User: Which surface of Ladderlectin-like does this 93-residue minibinder cover?

Target: MAMLRSLLLLFVVFSTGNAAGKPDKGRPCQYGWTDFETRCYKFFSQSATWIEAERKCIALNAHLASVKKEEENSFLLGLLPSPTTLCWIGVQDAVEEEEWLWSDGTNYDYNNWCTGEPNNLNVENCGEINWTSDKCWNDSPCTNTKGYICAR

Starting binder: GIAELISLHNAGIAQVKRALQRYQEANAEDPSDDLDRMIELAKIVIANLEESRDLLIEANADPNGPDFDRNMRMANEHLEFALSKGLEVAALR

Predicted starting complex, target first:
């Protein structure tokens, strides 16, 4: 009886949920990734150019995060480690100016560009979040380096 | 019976090995001291479950032998140690 109890407790400890017994929402996100609706997200603090960040997300079977509505935008801001952390998202117009596309191939139907943005048509082709006190989007040179959010 | 306990040890070992792989993958993506410790602890849990299981196999093979009681006691000690280390994994977060 004592051995059976100990084994059952070990099964509970090493179940596939989050550590500390957090609820399992069907197919749980991998440890360190955060659930929002049907996808899993993770912020990476290691600075990368936009294309390096997208390649790193792809290596994890993910893409830089797309943002489809205000609630998702607010959720992504909540993943950032500080109120001033700038962060790449998957939007870019590097193929054709002013034709903004998500790297994950989803429709570009929502945006949260800061007032007056995007404003640098030929130099700043990649999107970042948490710009200014308004926490909105800014276009930035794709060769700048900053942290990023993957989604999968 | 002892045979059922052996079977549950094997299932538990497989489950901890799956968790270990998840921790290793997470740590490779974004290293942390907590994940390093969880990986170390999971390996200790596996090793002690394997020893407990092997002692149960020995006990089951010779239930009237002079070593039966010792093998059962040592198997339990290894299992309790594994549980103690597993609870340390649960506390990390």
């Amino acid at each position: 009886m004592a051995m059976l109890r100990s084994l059952l407790l070990l099964f509970v400890v090493f179940s596939t949920g989050n550590a500390a017994g957090k609820p399992d929402k069907g197919r749980p996100c991998q440890y360190g990734w955060t659930d929002f609706e049907t996808r899993c997200y993770k912020f990476f603090s290691q600075s990368a150019t936009w294309i390096e960040a997208e390649r790193k997300c792809i290596a994890l079977n993910a893409h830089l995060a797309s943002v489809k509505k205000e609630e998702e935008n607010s959720f992504l801001l909540g993943l950032l480690p500080s109120p001033t952390t700038l962060c790449w998202i998957g939007v870019q117009d590097a193929v054709e100016e002013e034709e903004w596309l998500w790297s994950d191939g989803t429709n570009y139907d929502y945006n949260n560009w800061c007032t007056g943005e995007p404003n640098n048509l030929n130099v700043e082709n990649c999107g970042e979040i948490n710009w200014t006190s308004d926490k909105c989007w800014n276009d930035s040179p794709c060769t700048n380096t900053k942290g990023y959010i993957c989604a999968r | 019976g002892i045979a059922e306990l052996i079977s549950l040890h094997n299932a538990g070992i497989a489950q901890v090995k799956r968790a270990l792989q998840r921790y290793q993958e997470a740590n490779a993506e974004d290293p942390s001291d907590d994940l390093d410790r969880m990986i170390e602890l999971a390996k200790i849990v596996i090793a002690n479950l394997e020893e407990s299981r092997d002692l149960l196999i020995e006990a089951n093979a010779d239930p009237n032998g002079p070593d039966f009681d010792r093998n059962m006691r040592m198997a339990n000690e290894h299992l309790e140690f594994a549980l103690s280390k597993g609870l340390e994994v649960a506390a990390l977060r």

Advisor: Its three helices mainly cover the target's greasy N-terminal helix, along Met3, Leu7, Leu10, Phe11 and Phe14. The end of the binder's first helix also reaches a patch around the target's Tyr31 and Trp33. All structures here are computed, and every verdict on binding is a prediction drawn from them, not a measurement.

User: What does valine in place of Leu5 do in the binder's first helix?

Advisor: Predicted affinity is about the same. Leucine rests against the target's Met3 and so does the shorter valine, which suggests that either hydrophobic side chain will serve. The starting binder remains the working design.

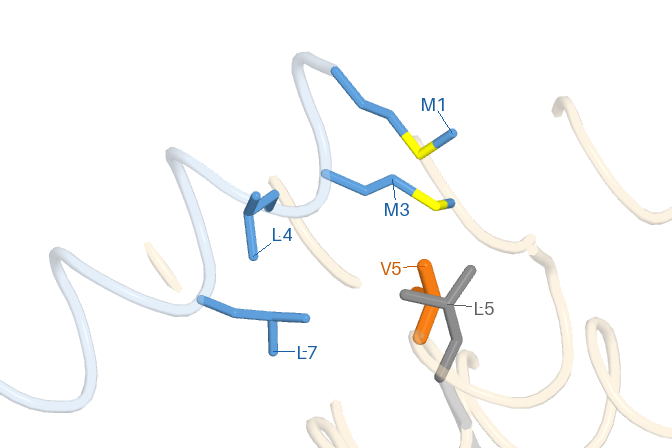
Valine in place of Leu5, with the old side chain gray, the new one orange and the target's Met1, Met3, Leu4 and Leu7 blue. The close-ups each come from a single predicted structure, whose polar contacts are dashed; the text goes by what most predictions agree on, which may be fewer bonds.

User: How about lysine in place of Leu5, together with serine in place of Glu80 in the third helix?

Advisor: This mutant underperforms in silico and is set aside. Leu5 touches the target's Met3 and Glu80 hydrogen-bonds to the target's Ser6, but the mutant cannot be placed reliably. A charge may suit methionine poorly, and serine may be too short for the bond, though neither effect is isolated.

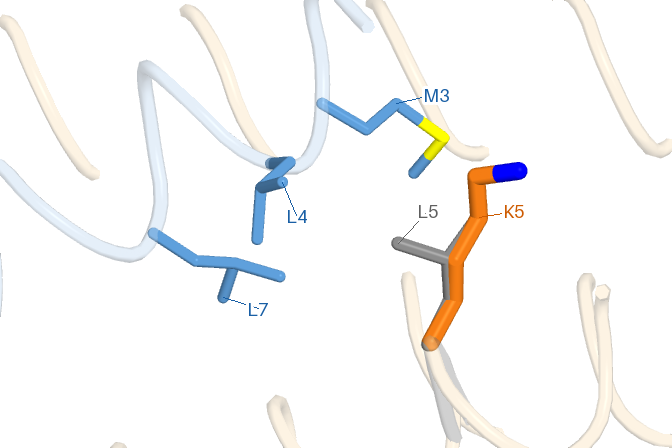
Lysine in place of Leu5, laid onto the earlier pose beside the target's Met3, Leu4 and Leu7.

User: And leucine in place of Gly12, in the first helix?

Advisor: Predicted affinity is higher. Glycine only grazes the target's Phe11, whereas leucine nestles against its Leu7, Leu10 and Phe11, probably filling a hydrophobic gap. The binder's Leu49 loses contact with the target's Leu10, apparently an affordable cost. Leu12 joins the working design.

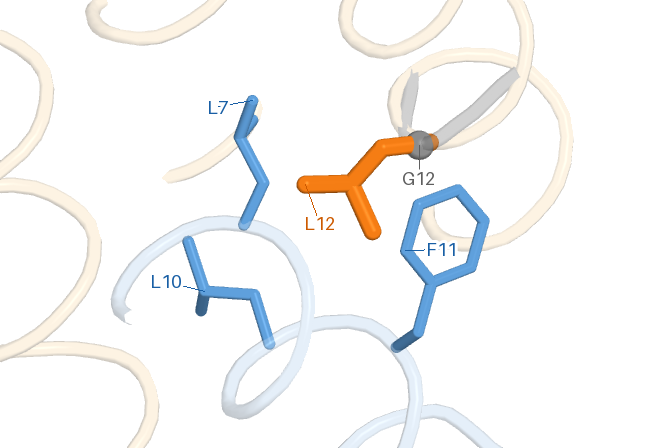
Leucine in place of Gly12 near the target's Leu7, Leu10 and Phe11, with the old binder laid onto the new pose.

User: What about tyrosine in place of Leu12, plus tyrosine in place of Asp34 in the second helix?

Advisor: The pair is expected to hurt badly, so both swaps are dropped. Leu12 sits among the target's Leu7, Leu10 and Phe11, while Asp34 only brushes its Lys22 and Pro23. No dependable arrangement emerges for the mutant. A bulky ring with a polar tip may fit the leucine's niche poorly, but either swap could be responsible.

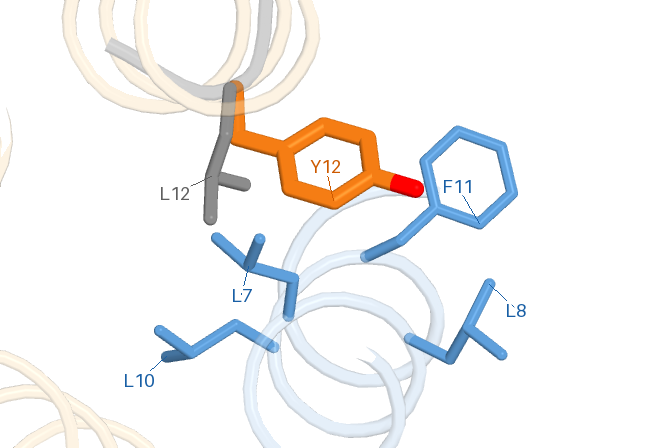
Tyrosine in place of Leu12, with the target's Leu7, Leu8, Leu10 and Phe11.

User: What happens with phenylalanine in place of Asp33, at the start of the second helix?

Advisor: It is predicted to be tolerated, with no real gain. Aspartate forms a salt bridge with the target's Arg27, and phenylalanine finds no lasting partner. The contacts don't explain why losing the bridge costs so little. The working design keeps Asp33.

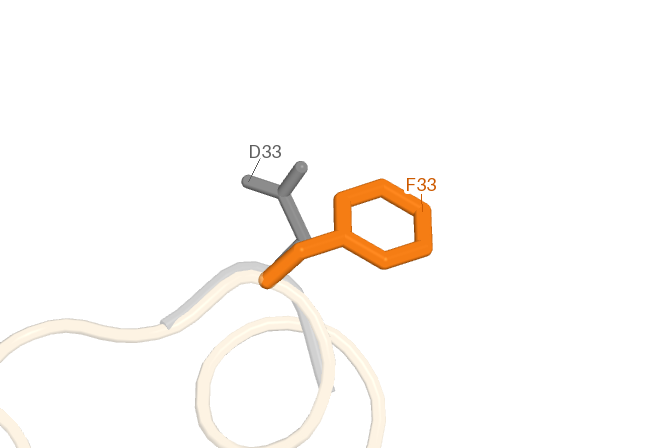
Phenylalanine in place of Asp33, with the old binder laid onto the new pose and no target residue near enough to draw.

User: And glutamate in place of Gly86 with tyrosine in place of Leu92, both in the third helix?

Advisor: Predicted affinity is far lower, and neither is kept. Gly86 lies at the very edge of contact with the target's Leu10, Val13 and Phe14, as Leu92 does with its Lys22. The mutant's placement is uncertain. Glutamate may push bulk and charge against an oily surface, although the tyrosine could also contribute.

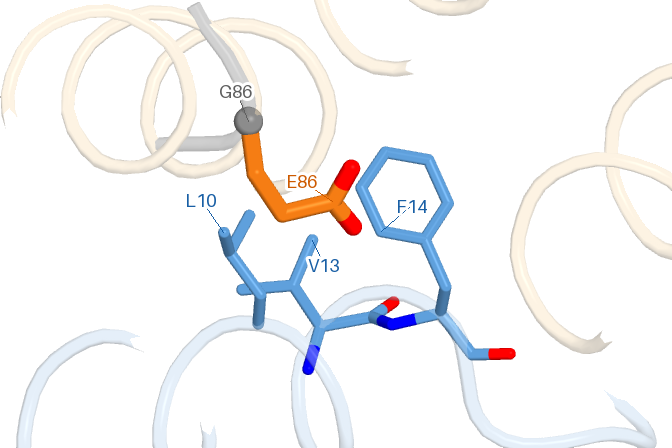
Glutamate in place of Gly86, laid onto the earlier pose by the target's Leu10, Val13 and Phe14.

User: How does histidine in place of Leu79 fare, in that same helix?

Advisor: It is predicted to be damaging. Leucine lies against the target's Met3, Ser6 and Leu7, and with histidine there is no trustworthy pose to inspect. A polar, rigid ring is probably a poor substitute on this mostly nonpolar patch. Leu79 stays.

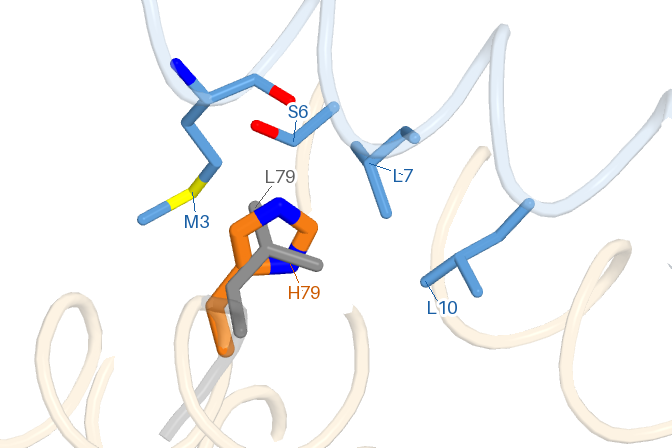
Histidine in place of Leu79, with the target's Met3, Ser6, Leu7 and Leu10.

User: What about phenylalanine in place of Leu12, along with methionine in place of Arg93 at the binder's tail?

Advisor: This mutant underperforms by a wide margin in silico and is discarded. In the working design, Leu12 occupies its hydrophobic niche and Arg93 hydrogen-bonds to the backbone of the target's Val13. Methionine's side chain cannot donate that bond, and phenylalanine may crowd the niche. With no reliable structure, this mutant alone cannot apportion the blame.

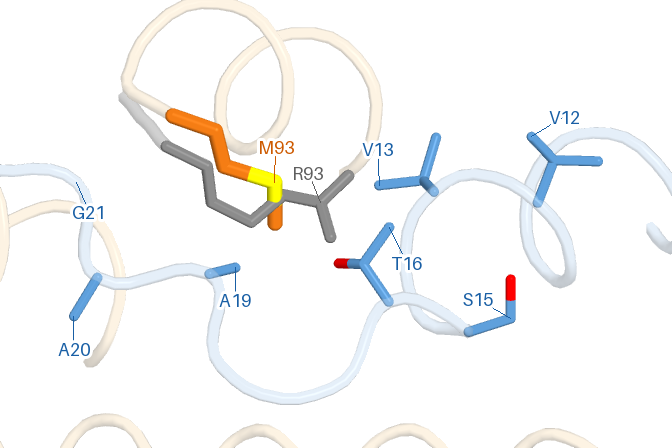
Methionine in place of Arg93, with target residues including Val13, Ser15 and Thr16.

User: And arginine in place of Pro31, in the loop after the first helix, with histidine in place of Asp33?

Advisor: Together they are expected to help. Proline has no steady partner, while arginine leans on the target's Tyr31. Histidine gives up aspartate's salt bridge to the target's Arg27, but settles against its Asp24 and Tyr31, hydrogen-bonding to Asp24 and to the backbone of Cys29. Farther away, the binder's Glu77 gains contact with the target's Pro83 and a salt bridge to its Lys135.

This partly polar loop seems to suit side chains that can both pack and hydrogen-bond. Neither swap can take sole credit, and both enter the working design.

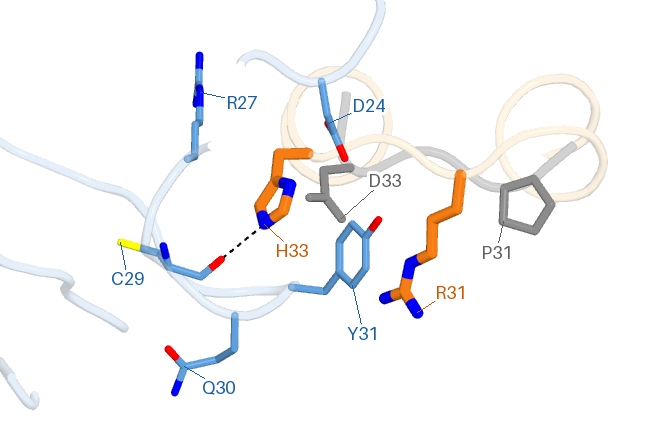
Arginine in place of Pro31 and histidine in place of Asp33, with the target's Asp24, Arg27, Cys29, Gln30 and Tyr31.

User: What does histidine in place of Asn76 do, in the third helix?

Advisor: It leaves predicted affinity essentially unchanged. Both side chains touch the target's Met3, so the ring appears to add nothing useful. The swap is not carried forward.

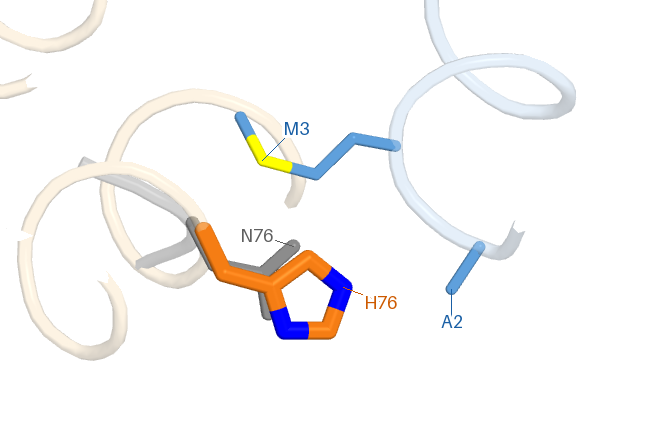
Histidine in place of Asn76, beside the target's Ala2 and Met3.

User: And next door, leucine in place of Ala75?

Advisor: The mutant is level with the working design in silico. Alanine hardly reaches the target's Met3, and leucine makes fuller contact. That brings no evident benefit, perhaps because the binder already surrounds this methionine. Ala75 is retained.

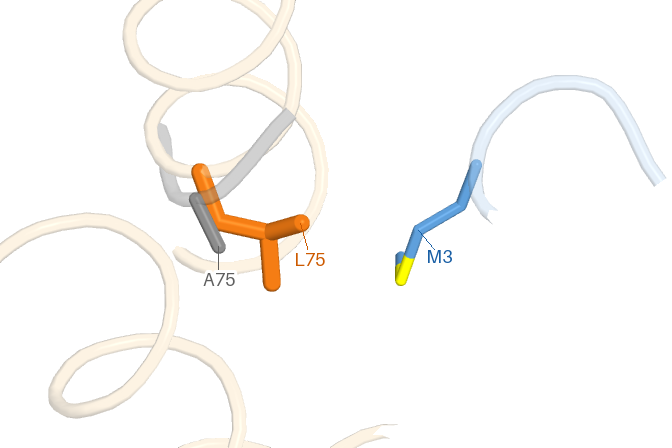
Leucine in place of Ala75, beside the target's Met3.

User: How about glutamate in place of Val89, toward the end of the third helix?

Advisor: The swap is predicted to be tolerated, without improvement. Like valine, glutamate lies against the target's Phe14. Its methylene groups may preserve the contact while the charge points toward water. The working design keeps valine.

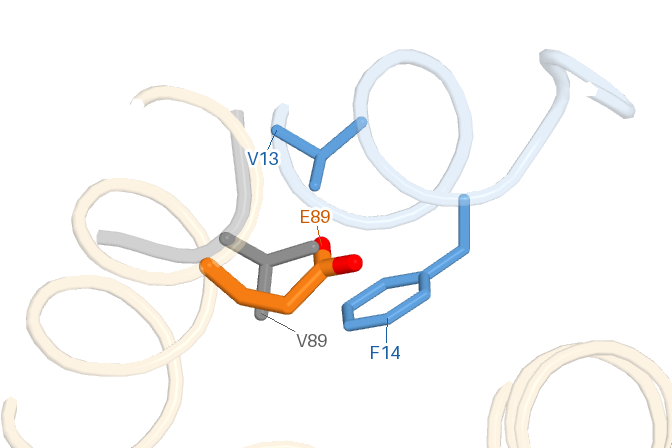
Glutamate in place of Val89, with the target's Val13 and Phe14.

User: What about threonine in place of Asn48, in the second helix?

Advisor: Predicted affinity is much lower, so Asn48 stays. Asparagine hydrogen-bonds to the backbone of the target's Pro81, whereas threonine makes no stable contact, plausibly for lack of reach. The binder's His33 also loses its hydrogen bonds to the target's Asp24, and its Tyr23 leaves the target's Ala19. New contacts from the binder's Arg22 and Arg93, to the target's Thr16 and Asn18 respectively, evidently don't compensate.

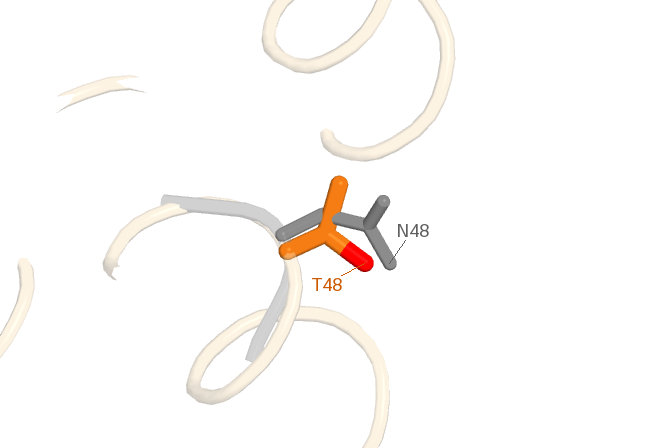
Threonine in place of Asn48, with the old binder laid onto the new pose and no target residue close enough to show.

User: And asparagine in place of Phe81, in the third helix?

Advisor: That is expected to hurt. The ring lies along the target's Pro81, Ser82 and Pro83, and asparagine holds on to none of them. The binder shifts, losing contacts with the target's Ala19 and Tyr31 and a backbone hydrogen bond to its Asp24. Aromatic rings pack well on prolines, so Phe81 may help hold the whole binder in position. It stays.

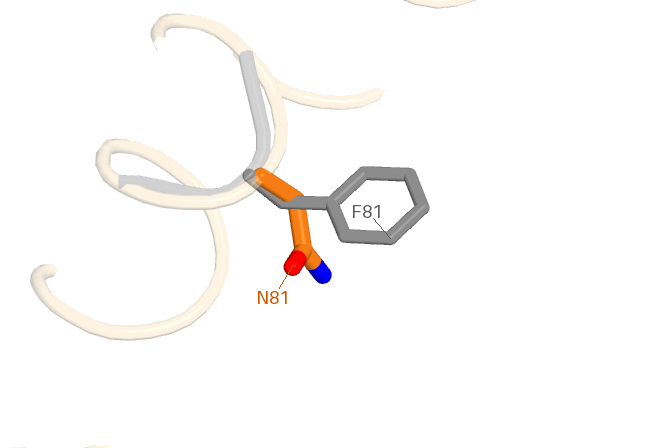
Asparagine in place of Phe81, with the old binder laid onto the new pose and no target residue within drawing range.

User: What does phenylalanine in place of Ile44 do, in the second helix?

Advisor: It outperforms the working design in silico. Isoleucine touches the target's Pro81, and phenylalanine keeps that contact while extending to its Leu80. The broader side chain probably covers more of this nonpolar stretch of loop. Phe44 is carried forward.

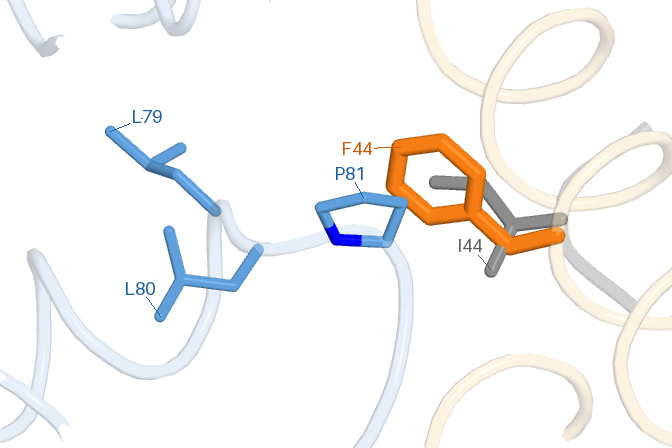
Phenylalanine in place of Ile44, with the target's Leu79, Leu80 and Pro81.

User: And phenylalanine in place of Leu12 by itself?

Advisor: Predicted affinity is lower, and leucine stays. The ring still meets the target's Leu7 and Phe11 but misses its Leu10. The binder's Ala11 also parts from the target's Phe11, though its Asn48 picks up the target's Ser82. Shape seems to matter here more than sheer hydrophobic bulk. The earlier mutant that also has methionine in place of Arg93 suffers more, hinting that the arginine matters, although the working design differs between the two comparisons.

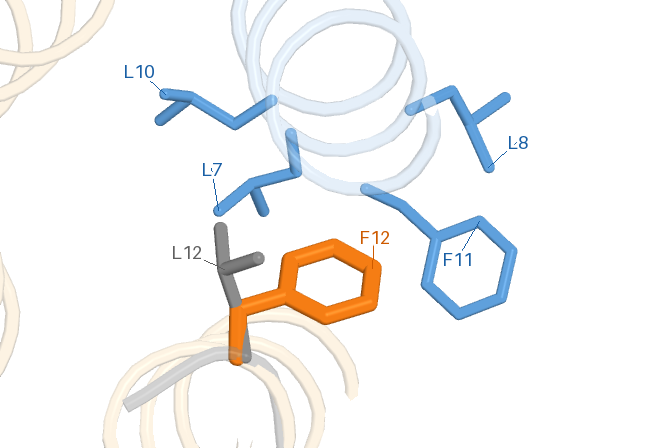
Phenylalanine in place of Leu12, with the target's Leu7, Leu8, Leu10 and Phe11.

User: Which design comes out best overall?

Advisor: The one carrying Leu12, Arg31, His33 and Phe44. Its predicted affinity is far higher than the starting binder's, and its interface is modelled with confidence.

Final binder: GIAELISLHNALIAQVKRALQRYQEANAEDRSHDLDRMIELAKFVIANLEESRDLLIEANADPNGPDFDRNMRMANEHLEFALSKGLEVAALR

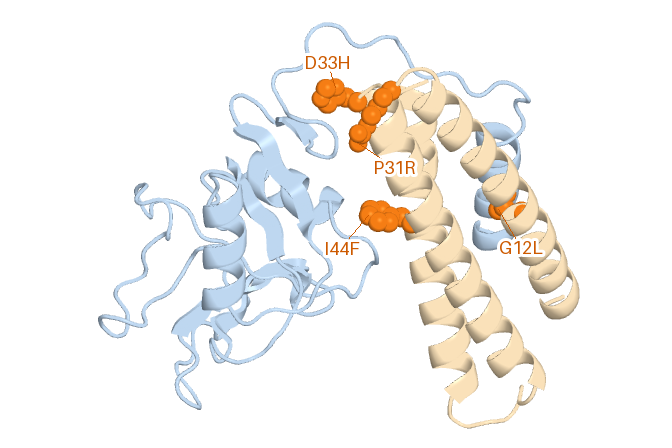
The whole final complex, with the target pale blue, the binder pale orange and the side chains that differ from the start as orange spheres.

User: So what does this target want from a binder?

Advisor: Against the target's N-terminal helix, the predictions favor aliphatic side chains, especially leucine at binder positions 12 and 79. Positions 5, 75, 76 and 89 each accept a substitute without gaining from it. Along the target's loop from Leu80 to Pro83, they favor aromatic rings at binder positions 44 and 81, with an asparagine at 48 to hydrogen-bond to the backbone. At the more polar loop from the target's Asp24 to Tyr31, they favor the binder's Arg31 and His33 as a pair.

They argue against aromatic bulk at binder position 12, a polar ring at 79, a small polar residue at 81 and a shorter side chain at 48. More tentatively, since the evidence comes from paired swaps, they discourage charge at 5 or 86 and giving up the hydrogen bonds of the binder's Glu80 and Arg93.